A methionine on the C-terminal helix of the UPF0237 protein Smon_1499 sat at the heart of this site, ringed by the side chains of a nanobody. The structures and binding effects described here all came from computation, and none was measured.

Target: MKRTIITVVGLDKIGIIAKICNSLAEVDINILDISQSILEGYFNMIMIVDVTKSSIEHIKLQERLDLIGKELDIQIKAQKEEIFQSMHRV

Starting nanobody, numbered sequentially: EVQLVESGGGLVQPGGSLRLSCAASGFTSNNFLIGWFRQAPGQEREFVAAILWIAGITDYSDSAEGRFTISRDNAKNTVYLQMNSLKPEDTGVYFCARARLVGFTFVPDVWGQGTQVTVSS

That methionine, M87, and its neighbours F84, H88 and V90 met the binder's framework and loops. The loops also reached across the target's adjoining sheet, CDR1 near S35, CDR2 near I48 and CDR3 near T7.

The D59V/P108V mutant's engagement with the target likely faded. Binder D59 had hydrogen-bonded to target H88, which a valine side chain cannot do, and binder P108 had rested against target M87 and V90. No reliable pose emerged to show which change mattered.

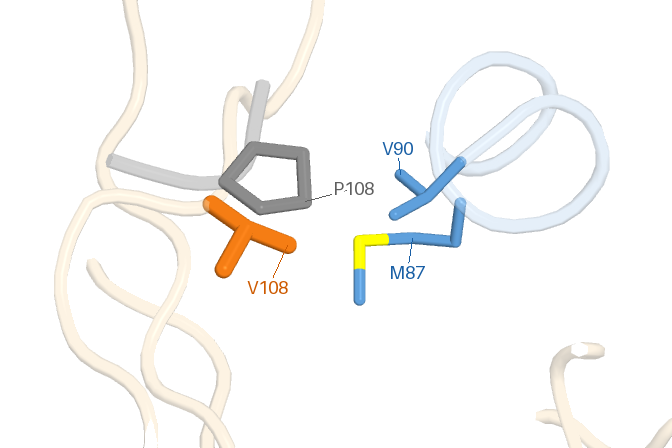
P108V beside target M87 and V90, with the old side chain gray, the new one orange and target residues blue. The close-ups each come from a single predicted structure, whose polar contacts are dashed; the text goes by what most predictions agree on, which may be fewer bonds.

With N31F/A55G, predicted binding held steady. In CDR1, phenylalanine kept asparagine's contacts with target S35 and I46 and added Q36, N44 and M45. In CDR2, glycine gave up target I48, while binder T105 lost its hydrogen bonds to the helix. Gains and losses may have cancelled, and the start remained the working design.

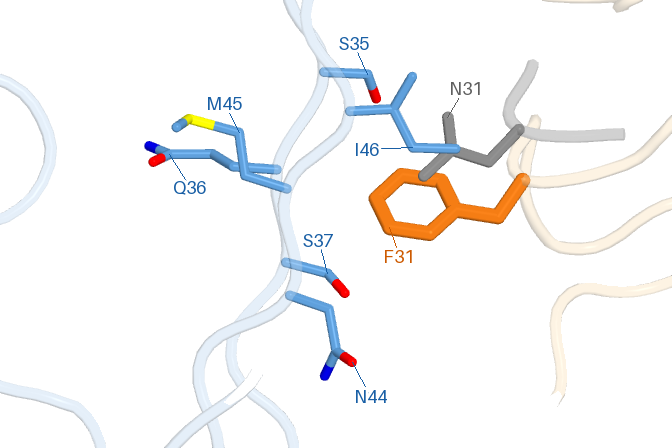
N31F with target S35, Q36, N44, M45 and I46.

N31W/A50Y, in turn, was predicted to hurt binding badly. Binder N31 had lain against target S35 and I46, and the small A50 against target F84. Either new ring might have crowded the interface, but the complex could not be modelled with confidence.

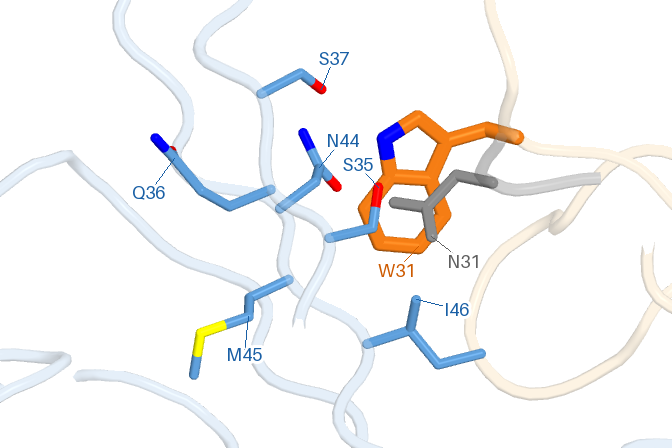
N31W with target S35, Q36, N44 and I46.

The N30S/P108Y binder was expected to bind about as strongly as the working design. Serine still hydrogen-bonded to target S35, now through the backbone. Tyrosine exchanged proline's packing against target M87 and V90 for a hydrogen bond to H88, and framework F37 lost those same hydrophobic partners. Neither mutation was kept.

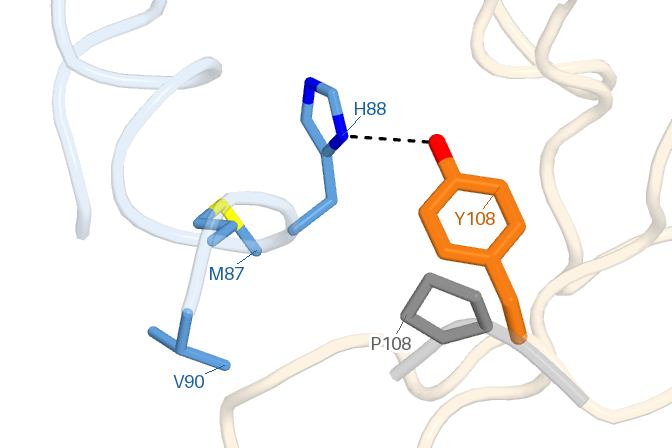
P108Y with target M87, H88 and V90.

The N31L/A55G mutant's computed affinity increased. Leucine covered target S35, Q36, N44 and I46, while glycine retained the backbone hydrogen bond to target R3. Since N31F had also come with A55G, the difference between those mutants lay at position 31, where leucine apparently fitted the sheet better than a rigid ring. This became the working design.

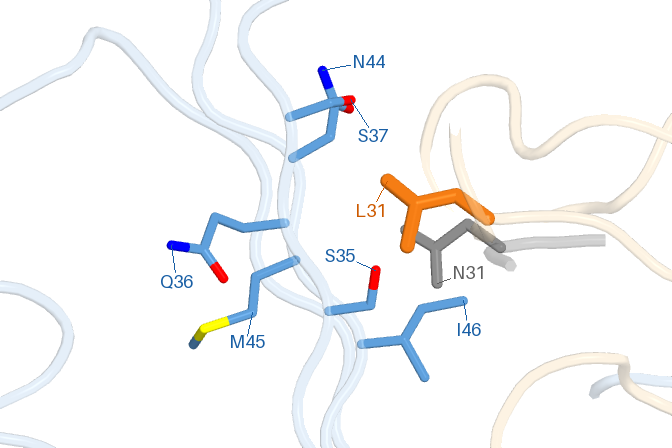
N31L with target S35, Q36, N44 and I46.

The predicted outcome for I57H/D59G, against the working design, was a large loss. Histidine still touched target I5 and F84 but lost R3 and I48, perhaps being too polar for this mostly hydrophobic patch. Glycine removed the hydrogen bond to target H88 and most of the packing against F84. Either could have been responsible.

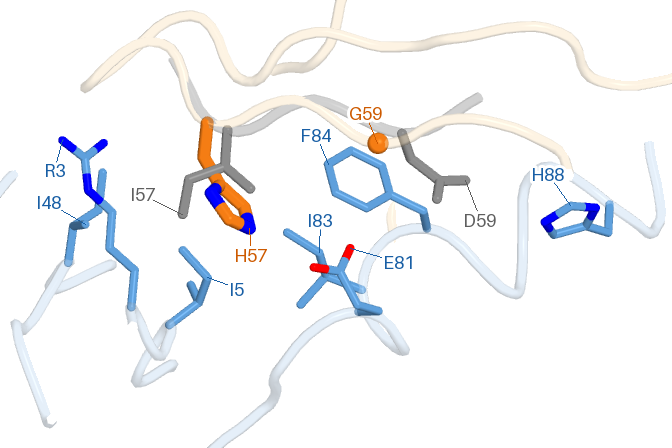
I57H/D59G with target R3, I5, I48, F84 and H88.

The L52I/T105E mutant's engagement likely intensified. Moving the side-chain branch at binder position 52 shifted its contact from target I5 to F84. In CDR3, threonine had by then only grazed target S86, whereas the longer glutamate packed against it and formed a hydrogen bond. Both plausibly tightened the hold on the helix, and both were carried forward.

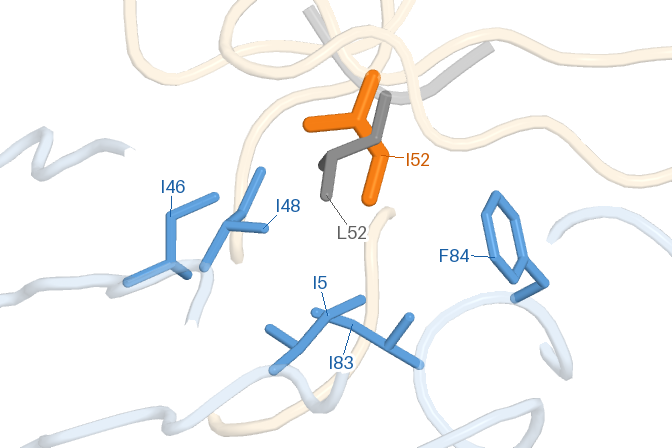
L52I with target I5, I48, I83 and F84.

With G55V/G103W, modelled binding weakened sharply. Valine touched target D33 and I48 but lost the backbone hydrogen bond to R3, and tryptophan settled against target V9. The added packing did not explain the drop. Glycine permits backbone angles that other residues resist, so either loop may have been strained.

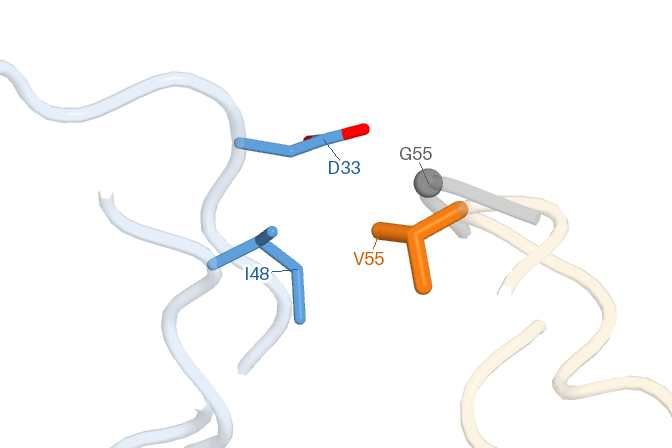
G55V with target D33 and I48.

Then came L33T/I54V, which was predicted to help binding. Both side chains shrank: threonine kept target M87 but released F84, and valine kept target D33 and S35 but released I34 and I46. Meanwhile binder A50 and F106 gained contact with target M87, and binder N30 added a backbone hydrogen bond to target S35. Less bulk may have let the neighbours seat better. The pair joined the working design.

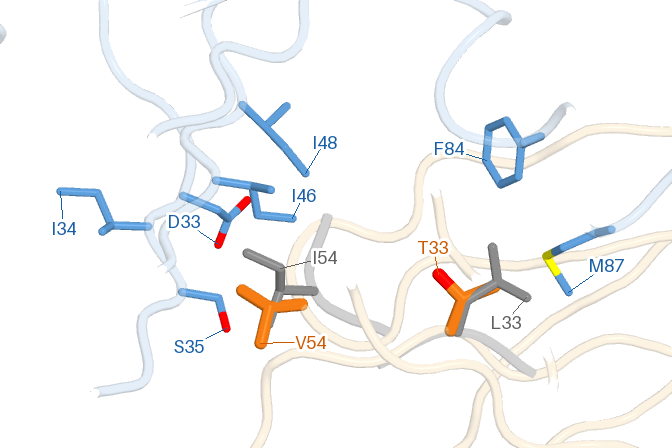
L33T/I54V with target D33, S35, F84 and M87.

The G35N/F106M binder was expected to bind more weakly than the working design. Asparagine reached target M87, which glycine had scarcely brushed. Methionine preserved the backbone pairing with target I83 but lacked the ring's contact with M87. CDR1 also lost its hydrogen bonds to target S35, so the cost may have spread beyond the mutated positions.

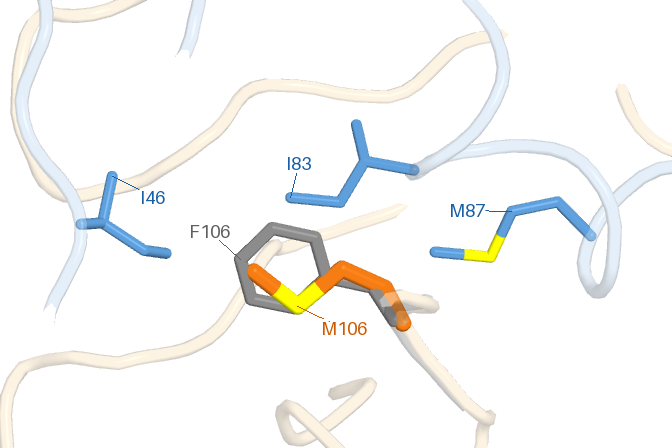
F106M with target I46, I83 and M87.

The S29P/T33N mutant's predicted affinity decreased steeply. Binder S29 had only skimmed the target, and proline made no lasting contact, although it could have distorted CDR1. Asparagine, lacking threonine's methyl group, barely reached target M87, and binder A50 lost that methionine too.

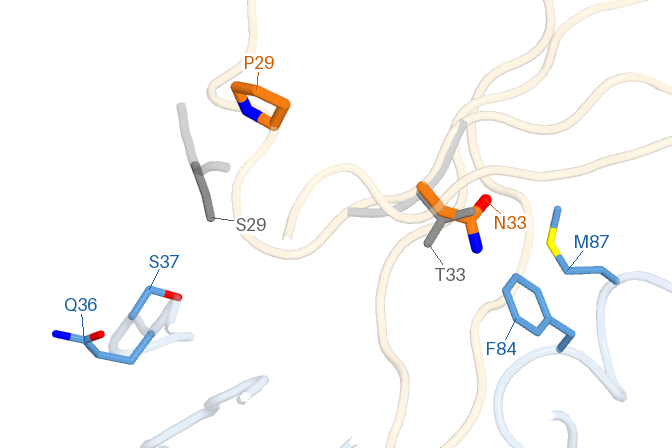
S29P/T33N with target Q36, S37, F84 and M87.

For T33R/F104Q, the computed outcome was a heavy loss. Arginine left target M87 for a hydrogen bond to the backbone of H88, and the pose shifted. Binder F104 had spread over target T7, V9, Q75, K77 and Q79, whereas glutamine held only T7 and K77. A flexible amide was probably a poor replacement for a broad ring on that sheet.

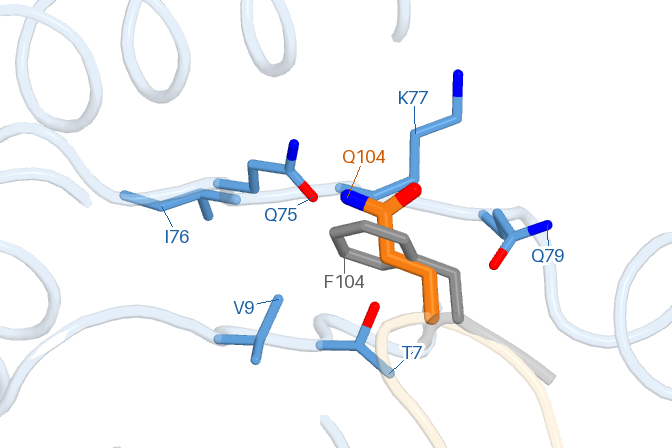
F104Q with target T7, V9, Q75, K77 and Q79.

The A50R/G55D mutant's engagement likely fell a long way, and no dependable pose was found. Binder A50 had been tucked against target F84 and M87, an unpromising place for a long, charged side chain. Binder G55 had lain near target D33, which might have repelled an aspartate.

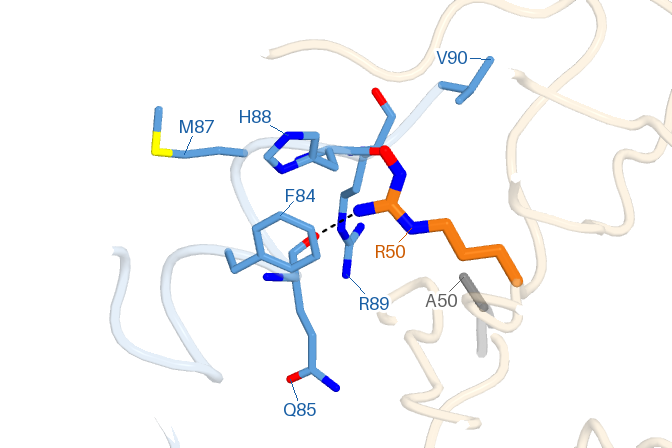
A50R with target F84, M87 and H88.

With D59Q/F104Y, predicted binding weakened greatly. Glutamine kept aspartate's contacts and added a hydrogen bond to target E81. Tyrosine gained one to target Q75 but came away from T7 and V9. Lost packing, the missing charge or CDR1's lost backbone bonds to target S35 may have outweighed the new polar contacts.

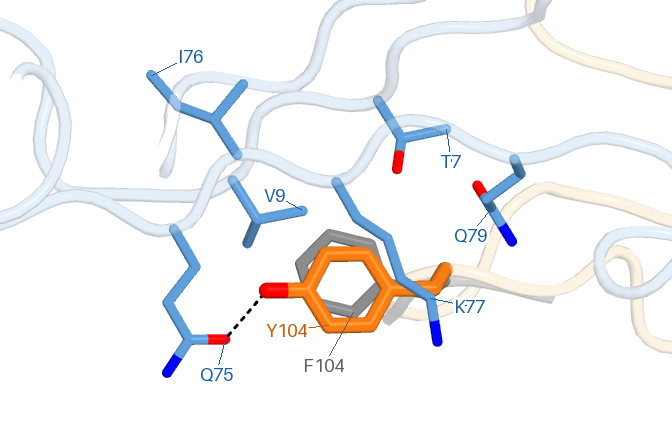
F104Y with target T7, V9, Q75, K77 and Q79.

As for T33I/V54W, it hurt modelled binding severely. Isoleucine touched target F84 instead of M87, and tryptophan extended valine's footprint to target I46 and I48. Binder A50 lost target M87, and CDR1 lost its backbone bonds to target S35, suggesting that the extra bulk unseated neighbouring residues.

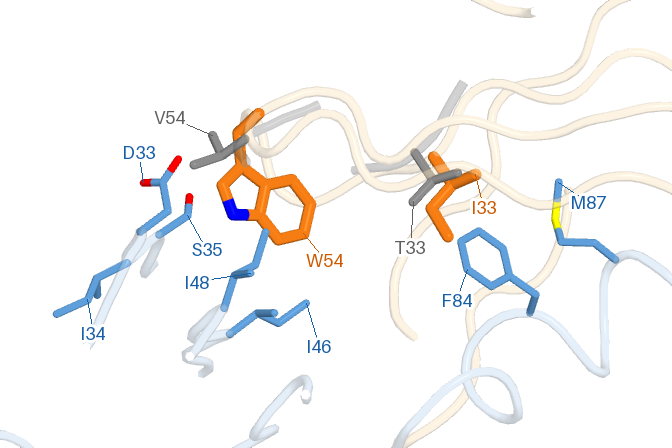
T33I/V54W with target D33, S35, I46, I48, F84 and M87.

The D59F/R100Y binder was expected to bind far more weakly than the working design. Phenylalanine could not reproduce aspartate's hydrogen bond to target H88, while binder R100 had made only glancing contact with target L39. That cast suspicion on position 59, but without a trustworthy pose or separate mutants the cause stayed open.

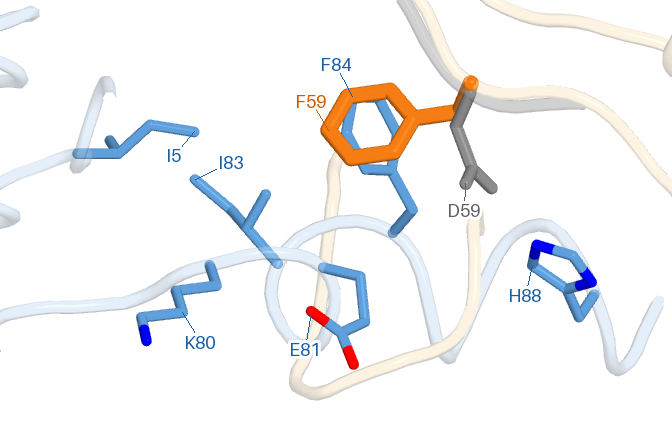
D59F laid onto the earlier design's pose, with target E81, F84 and H88.

The best design overall carried N31L/L33T/L52I/I54V/A55G/T105E and was predicted to bind far better than the start, with a confidently modelled interface.

Its sequence: EVQLVESGGGLVQPGGSLRLSCAASGFTSNLFTIGWFRQAPGQEREFVAAIIWVGGITDYSDSAEGRFTISRDNAKNTVYLQMNSLKPEDTGVYFCARARLVGFEFVPDVWGQGTQVTVSS

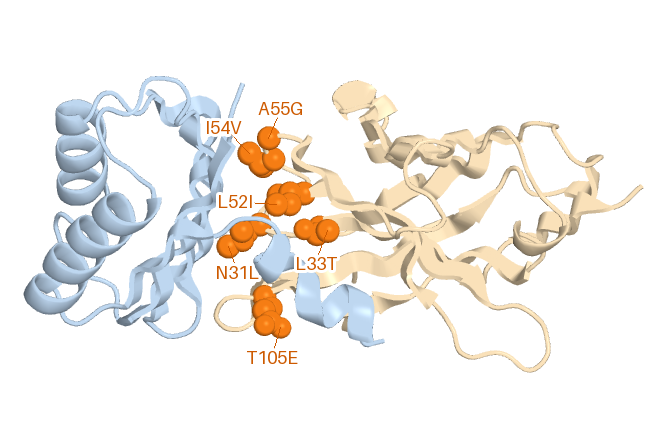
The whole final complex, with the target pale blue, the binder pale orange and side chains that differ from the start as orange spheres.

The predictions favored a binder that held helix and sheet together. On the helix, binder F37, F47, A99, F106 and P108 made a hydrophobic collar around target M87, completed by compact T33 and A50. Binder I52 and I57 supplied branched aliphatic contacts to target F84. Acidic residues served the polar edge: binder D59 hydrogen-bonded to target H88, and binder E105 bonded to target S86 and, in the final model, formed a salt bridge with R89.

On the sheet, the favored binder residues were leucine at 31, valine at 54, glycine at 55 and phenylalanine at 104, with CDR1 hydrogen-bonded to target S35. The predictions argued against replacing D59 or F104, putting large side chains at 33, 50 or 54, and trading hydrophobic packing for extra hydrogen bonds on the sheet. Because the mutations came in pairs, most of these preferences remained inferences, but a close fit generally fared better than added bulk.